A single tryptophan, set in a loop, marks the binding site on the target, a cyclophilin-like fold protein from Micrococcales. The binder was a nanobody, numbered here sequentially along its chain. Every verdict on binding came from a predicted interface score, and the structures too were computed, not measured.

Target: MRIQLTVNGAELTGTLGEGAAARDFAALLPLTVELADFHGRERVADLPRPLDLAGEPASTTAQPGDIAHYATWDNMALFYGNQHHAAGLVRLVRLVRLGRLDDPAARVLADLPESATAIVELAD

Starting nanobody: QLQLVESGGGLVQAGGSMRLSCAASRNIKRYEVGWHRQAPGKQRELVAVILGKFTEYADSVKGRFTISRDNTKNTVYLQMNSLKVEDTAVYYCAAVLYGGETWYWGQGTQVTVSS

The predicted pose of the binder on its target:
Amino acid sequence: MRIQLTVNGAELTGTLGEGAAARDFAALLPLTVELADFHGRERVADLPRPLDLAGEPASTTAQPGDIAHYATWDNMALFYGNQHHAAGLVRLVRLVRLGRLDDPAARVLADLPESATAIVELAD
Amino acid sequence: QLQLVESGGGLVQAGGSMRLSCAASRNIKRYEVGWHRQAPGKQRELVAVILGKFTEYADSVKGRFTISRDNTKNTVYLQMNSLKVEDTAVYYCAAVLYGGETWYWGQGTQVTVSS
Repeated sequence: MRIQLTVNGAELTGTLGEGAAARDFAALLPLTVELADFHGRERVADLPRPLDLAGEPASTTAQPGDIAHYATWDNMALFYGNQHHAAGLVRLVRLVRLGRLDDPAARVLADLPESATAIVELAD
Repeated sequence: QLQLVESGGGLVQAGGSMRLSCAASRNIKRYEVGWHRQAPGKQRELVAVILGKFTEYADSVKGRFTISRDNTKNTVYLQMNSLKVEDTAVYYCAAVLYGGETWYWGQGTQVTVSS
């Protein structure tokens, strides 16, 4: 399932996966969200409700270009760097992959201002 | 900089209840926040931890203690029920930003459970 993300004058495209969380994320579209930088590795935005996690793995590791969901905070995350693993007690982070953005999405995301309004929608 | 201030400790009879509060100086939505305790002559131990909507507990307190948060007040709570003499300790609030390495600690609050 194809998607389009419009942000800061750029149009990015990508593909959602077929898991329960990805399908439930698609059901929320179109969304207008505020993307904010998170650790210099990803942009995050709150979702209006929790996603369905049926059959999803307990957690996964994200890479640049990944579209993901932090179940911990009920947000979406667009990665432009590798996910940072914090040392210590952070066993409660649950990240679920939703899909991937096409190149050159990681570069565009890295160059966004600290906060930016984005429109995420289904595409054909 | 994050500052943490514990309150709510004191003297309580065994079998009683008490609620501790940890007030944070800023928004703590992205912080892992935990309660630790140290009894006299013992090492500090983790009691309960919360990150976002998920929690974990030490086996010794599971079913008796509940950690919760109120993000509008930047406050984390520890509800302690069915208290035992063994729960007597100084209780510390501690926090670390997800993705960070710096731990912030409160000054501690004394909980004394008498028989």

In the starting model, all three binder loops met target Trp73, through Lys29 in CDR1, Leu51 in CDR2 and Tyr98 in CDR3. Each round was built on the best design so far and compared with it, and swaps were carried forward only where stated.

## Round 1

L51S, in CDR2, was disfavored by the calculation. Leu51 had rested against target Thr72, Trp73 and Leu92, and the serine variant could not be placed reliably. A small polar side chain probably left this largely nonpolar patch uncovered.

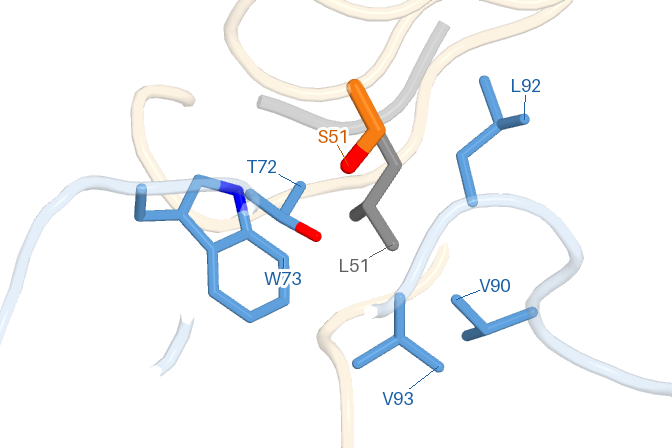
L51S near target Thr72, Trp73 and Leu92, with the old side chain gray, the new one orange and target residues blue. Only one of the repeated predictions is pictured each time, with dashes for its possible hydrogen bonds; some don't hold up in repeat predictions, and the text doesn't count them.

## Round 2

With E32Q, in CDR1, predicted affinity rose, and the swap was kept. Glu32 had simply leaned on target Leu89. Gln32 also reached target Gly88 and hydrogen-bonded to the Leu89 backbone, plausibly because an amide can donate a bond that a carboxylate cannot. Packing against target His39 passed from binder Tyr98 to Leu97.

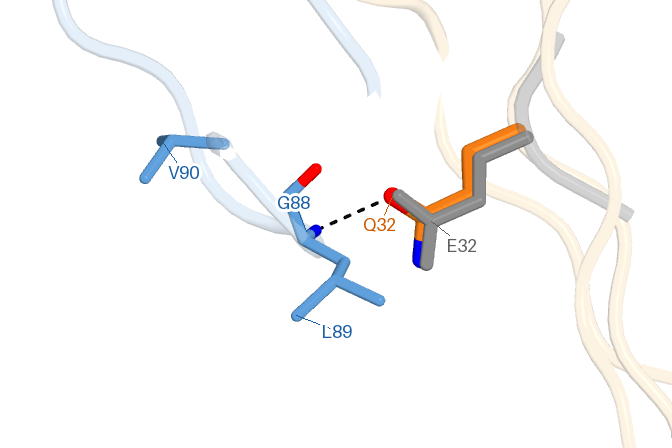
E32Q beside target Gly88, Leu89 and Val90.

## Round 3

K53L, in CDR2, was far inferior by the score. Lys53 had formed a salt bridge with target Asp74 and a main-chain hydrogen bond with target Thr72. The leucine variant gave no dependable complex, suggesting that the charge pair helped anchor this loop.

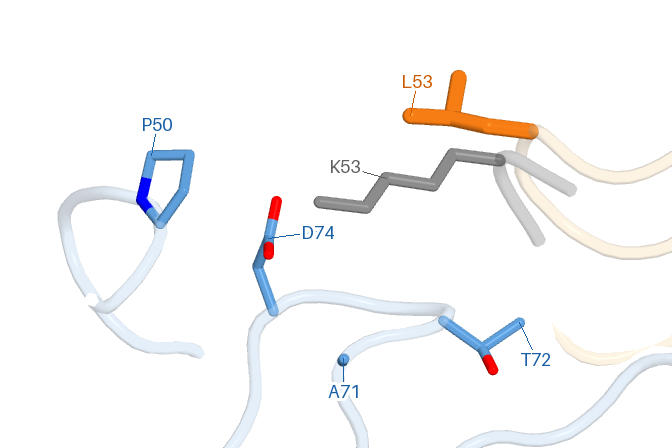
K53L with target Pro50, Thr72 and Asp74.

## Round 4

Q32L/T55M, spanning CDR1 and CDR2, left predicted affinity about level and was not kept. Leu32 gave up the hydrogen bond to target Leu89 and only grazed target Leu92, as did binder residue 55 before and after. Binder Phe54 gained contact with target Arg94, while binder Leu97 left target His39. Gains and losses may have cancelled.

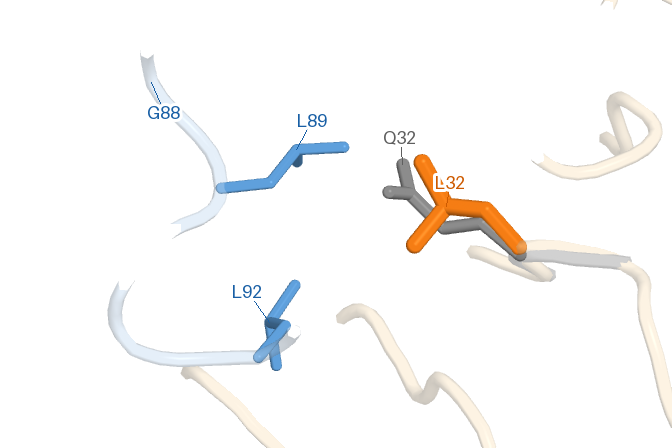
Q32L near target Gly88, Leu89 and Leu92.

## Round 5

The calculation favored G100V, in CDR3, and it joined the best design so far. Gly100 had brushed target His39, Ala86 and Ala87, yet Val100 made no lasting contact. Elsewhere, binder Gln32 shifted its packing from target Gly88 and Leu89 to Val90 and gained hydrogen bonds to the target backbone at Arg91 and Leu92. Valine may have acted indirectly, by restricting a flexible loop.

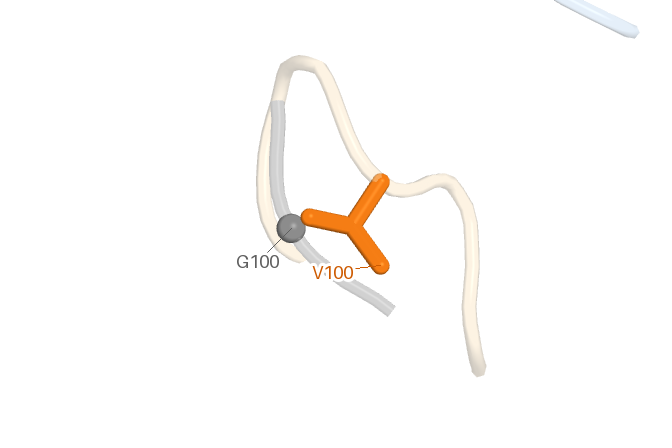
G100V, with no target residue close enough to draw.

## Round 6

Predicted affinity fell with Q32Y. Gln32 had bonded to the target backbone at Leu89, Arg91 and Leu92, and Tyr32 retained only the first of these bonds. Its ring lay against target Leu89 and Leu92, but binder Val96 and Tyr98 both lost target Val90, perhaps displaced by the added bulk.

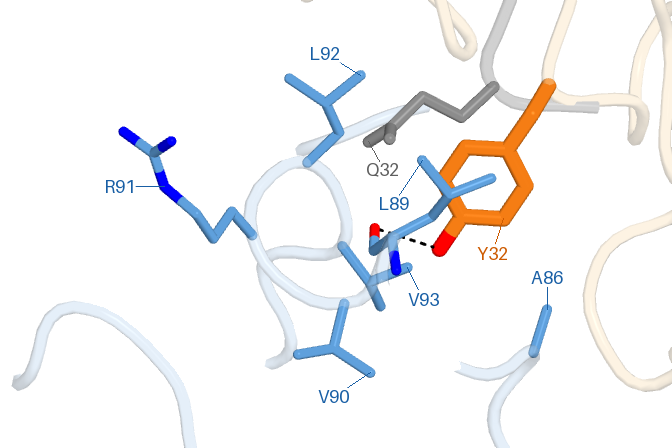
Q32Y along the target loop from Leu89 to Val93.

## Round 7

E101F, in CDR3, was strongly disfavored by the calculation. Like Glu101, the phenylalanine touched target His84 and Ala86, but it could not reproduce the hydrogen bond to the backbone of target Val90. Binder Tyr98 also lost its packing against target His39. Nonpolar contact seemed a poor substitute for the polar one.

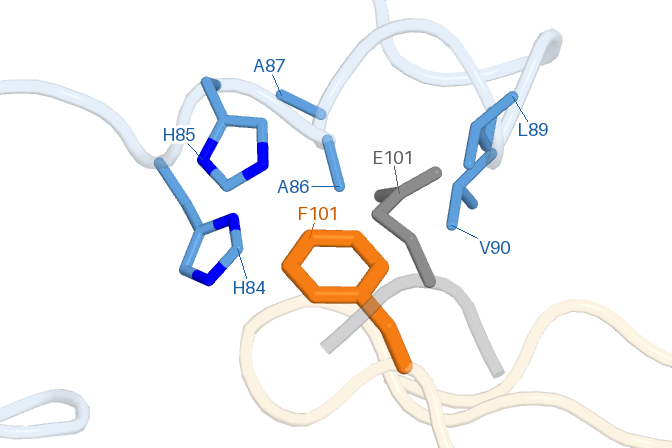
E101F among target His84, Ala86, Leu89 and Val90.

## Round 8

K53H/G99F, in CDR2 and CDR3, sent predicted affinity sharply down. No reliable binding geometry emerged. Histidine, shorter than lysine and mostly neutral, would struggle to keep the salt bridge to target Asp74. Phenylalanine added bulk where Gly99 had skimmed target His39, Arg41 and His84. Either swap could have been responsible.

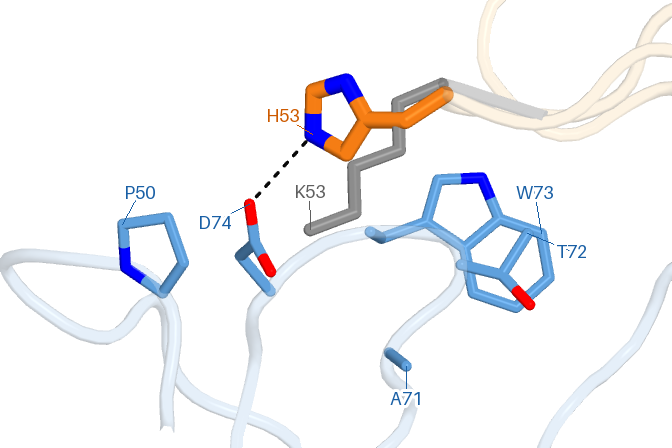
K53H facing target Thr72, Trp73 and Asp74.

## Round 9

G99L alone proved far inferior by the score. Leu99 pressed against target Phe38 and His39, making more contact than glycine had. However, binder Gln32 lost its bonds to target Arg91 and Leu92, and binder Val96 left target Val90. A large side chain here may have levered the nanobody away from more useful interactions.

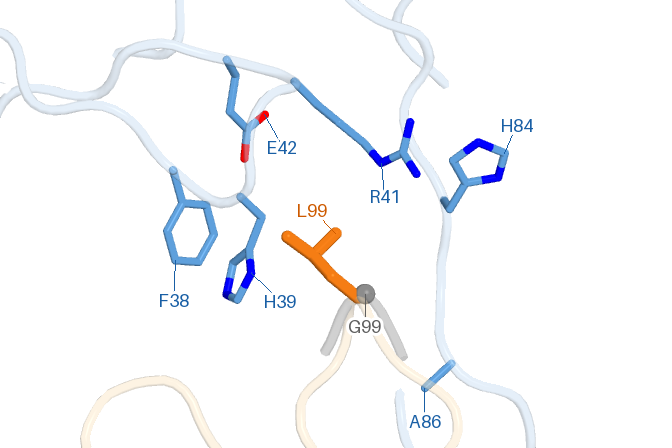
G99L next to target Phe38, His39 and Arg41.

## Round 10

R30Y/Y98F, in CDR1 and CDR3, was about even by the score, and neither swap was carried forward. Tyr30 added target Trp73 to the Phe38 contact that arginine had made. Phe98 stayed among target Phe38, Tyr70 and Trp73 but, lacking a hydroxyl, lost the hydrogen bonds to target Tyr70 and Gln83. Binder Gln32 also lost its bond to target Arg91. Better aromatic packing may have offset these losses.

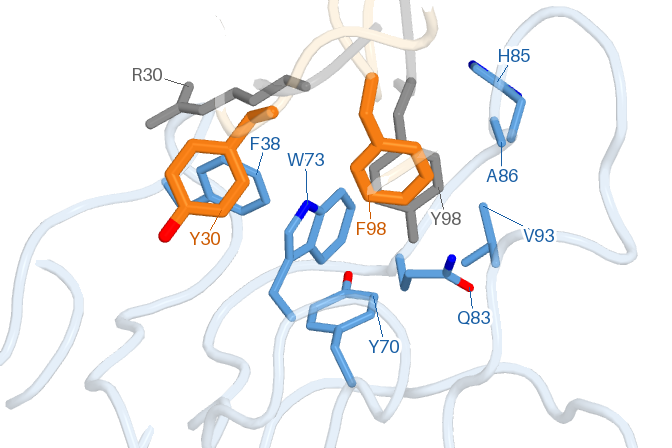
R30Y/Y98F around target Phe38, Tyr70, Trp73 and Gln83.

## Round 11

The calculation heavily disfavored V49T/G99R, in CDR2 and CDR3. The complex could not be modelled with confidence. Threonine put a hydroxyl where Val49 had met target Leu92, and Arg99 brought bulk and positive charge toward target Arg41. Crowding at binder position 99 would agree with round 9, although the two effects were not separated.

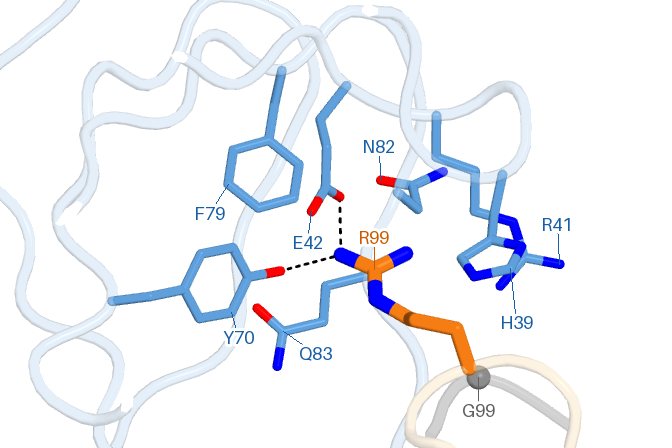
G99R near target His39, Arg41 and Glu42.

## Round 12

Predicted affinity fell steeply with F54N, in CDR2. The Phe54 ring had covered target Ala71 and Thr72, and without it the nanobody had no convincing placement. Asparagine was probably too small and polar to cover that surface.

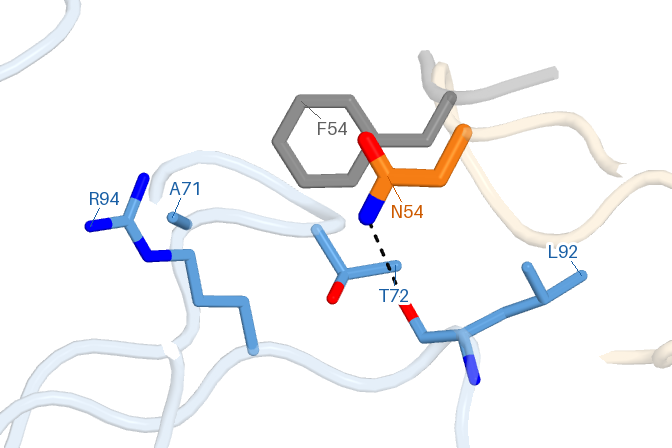
F54N with target Ala71, Thr72, Leu92 and Arg94.

## Round 13

L97I, in CDR3, was inferior by the score. Both isomers made only glancing contact with target Val90, so the contacts did not explain the result.

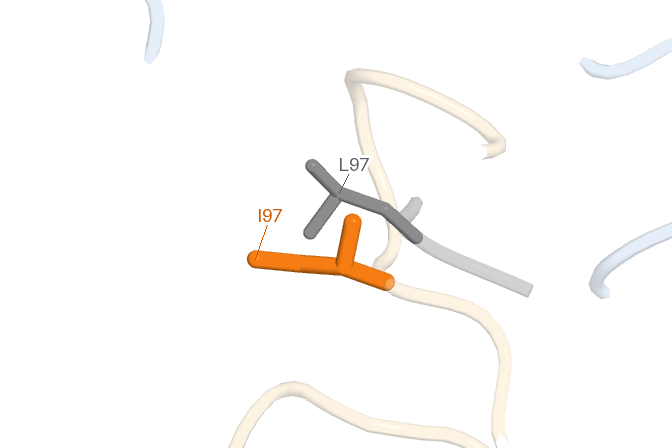
L97I, with no target residue within drawing distance.

## Round 14

E101P lowered predicted affinity. Glu101 had nestled against target His84, Ala86 and Leu89 and bonded to the Val90 backbone, whereas proline merely brushed Leu89. As in round 7, losing the polar side chain was a likely cost.

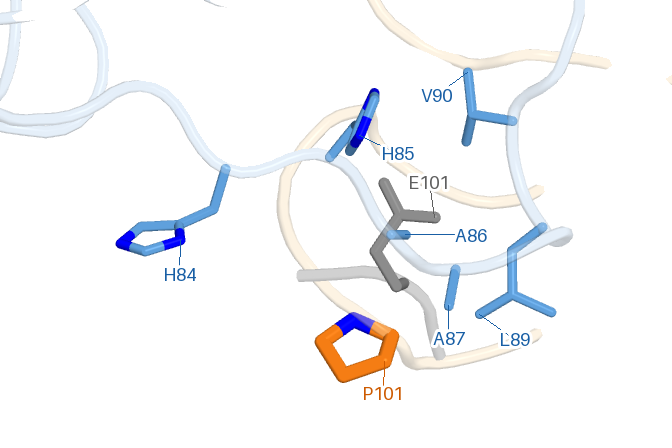
E101P beside target His84, Ala86, Leu89 and Val90.

## Round 15

R30Y/Q32E, both in CDR1, was superior by the score and became the best design so far. Tyr30 again spanned target Phe38 and Trp73. Glu32, the starting residue restored, lay along target Val90, Arg91 and Leu92, keeping backbone bonds to the last two but not to Leu89. Binder framework residue Leu46 reached target Arg91, and the backbone of binder Gly99 bonded to target Arg41. Neither swap was tested alone in this background, so the gain belonged to the pair.

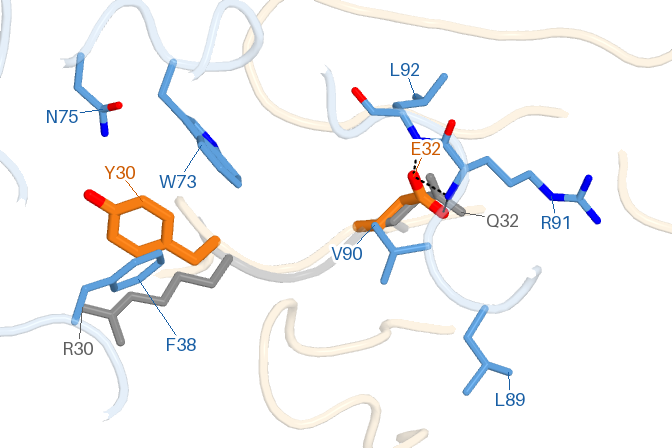
R30Y/Q32E with target Phe38, Trp73, Val90, Arg91 and Leu92.

## Round 16

Y30R/E32D brought a large fall in predicted affinity. No trustworthy complex remained to show what became of the CDR1 contacts. This variant differed from the round 5 design only in having Asp32 for Gln32, which pointed to the aspartate. It may have been too short to reach the target backbone at Arg91 and Leu92 while still bringing a charge into the interface.

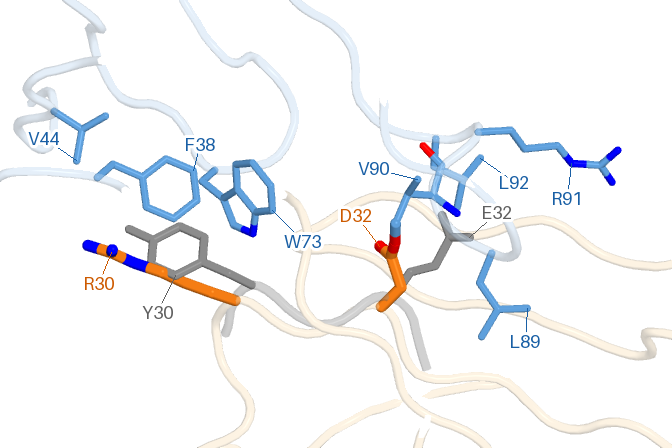
Y30R/E32D near target Phe38, Trp73, Arg91 and Leu92.

## Round 17

V49K/F54N, both in CDR2, was strongly disfavored by the calculation. Lys49 still touched target Leu92, and Asn54 bonded to that residue's backbone, but the ring's contacts with target Ala71, Thr72 and Arg94 vanished. Binder Glu32 also lost its bond to target Arg91. F54N had been very costly alone in round 12, so it may have sufficed here.

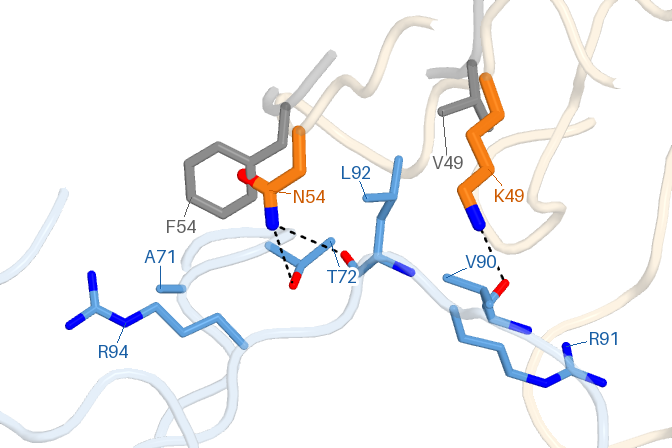
V49K/F54N among target Ala71, Thr72, Leu92 and Arg94.

## The resulting design

The best design overall came from round 15 and was far superior to the start by the score. It carried R30Y/G100V, with position 32 back at glutamate.

Final nanobody: QLQLVESGGGLVQAGGSMRLSCAASRNIKYYEVGWHRQAPGKQRELVAVILGKFTEYADSVKGRFTISRDNTKNTVYLQMNSLKVEDTAVYYCAAVLYGVETWYWGQGTQVTVSS

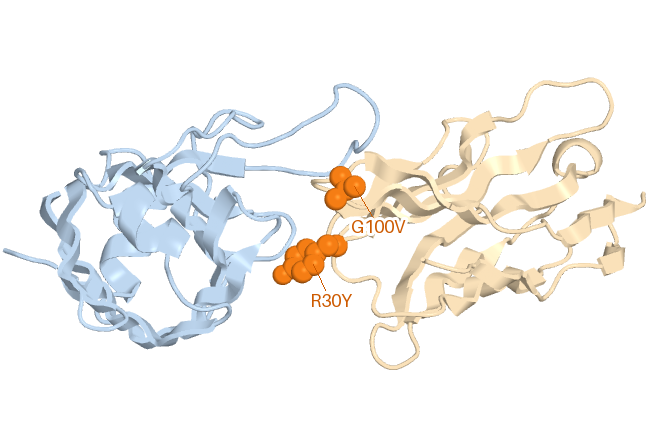
The final complex, with the target pale blue, the binder pale orange and side chains that differ from the start as orange spheres.

## What this target wants

The predictions favored aromatic side chains against target Phe38 and Trp73. Binder Tyr30 and Tyr98 supplied them, with Tyr98 also hydrogen-bonding to target Tyr70 and Gln83, though neither position was varied alone. Around target Thr72 and Leu92, they favored hydrophobic cover from binder Leu51 and Phe54, with Val49 alongside. Binder Lys53 paired with target Asp74, and the untested binder Lys29 with target Asp46.

The target stretch from His84 to Leu92 suited long polar side chains: glutamine or glutamate at binder position 32, depending on context, and glutamate at 101. In CDR3, the calculation preferred glycine at 99 and valine at 100, despite the valine having no steady target contact.

The predictions argued against small polar residues at binder positions 51 and 54, loss of the positive charge at 53, tyrosine or aspartate at 32, isoleucine at 97, bulk at 99, and nonpolar replacements at 101.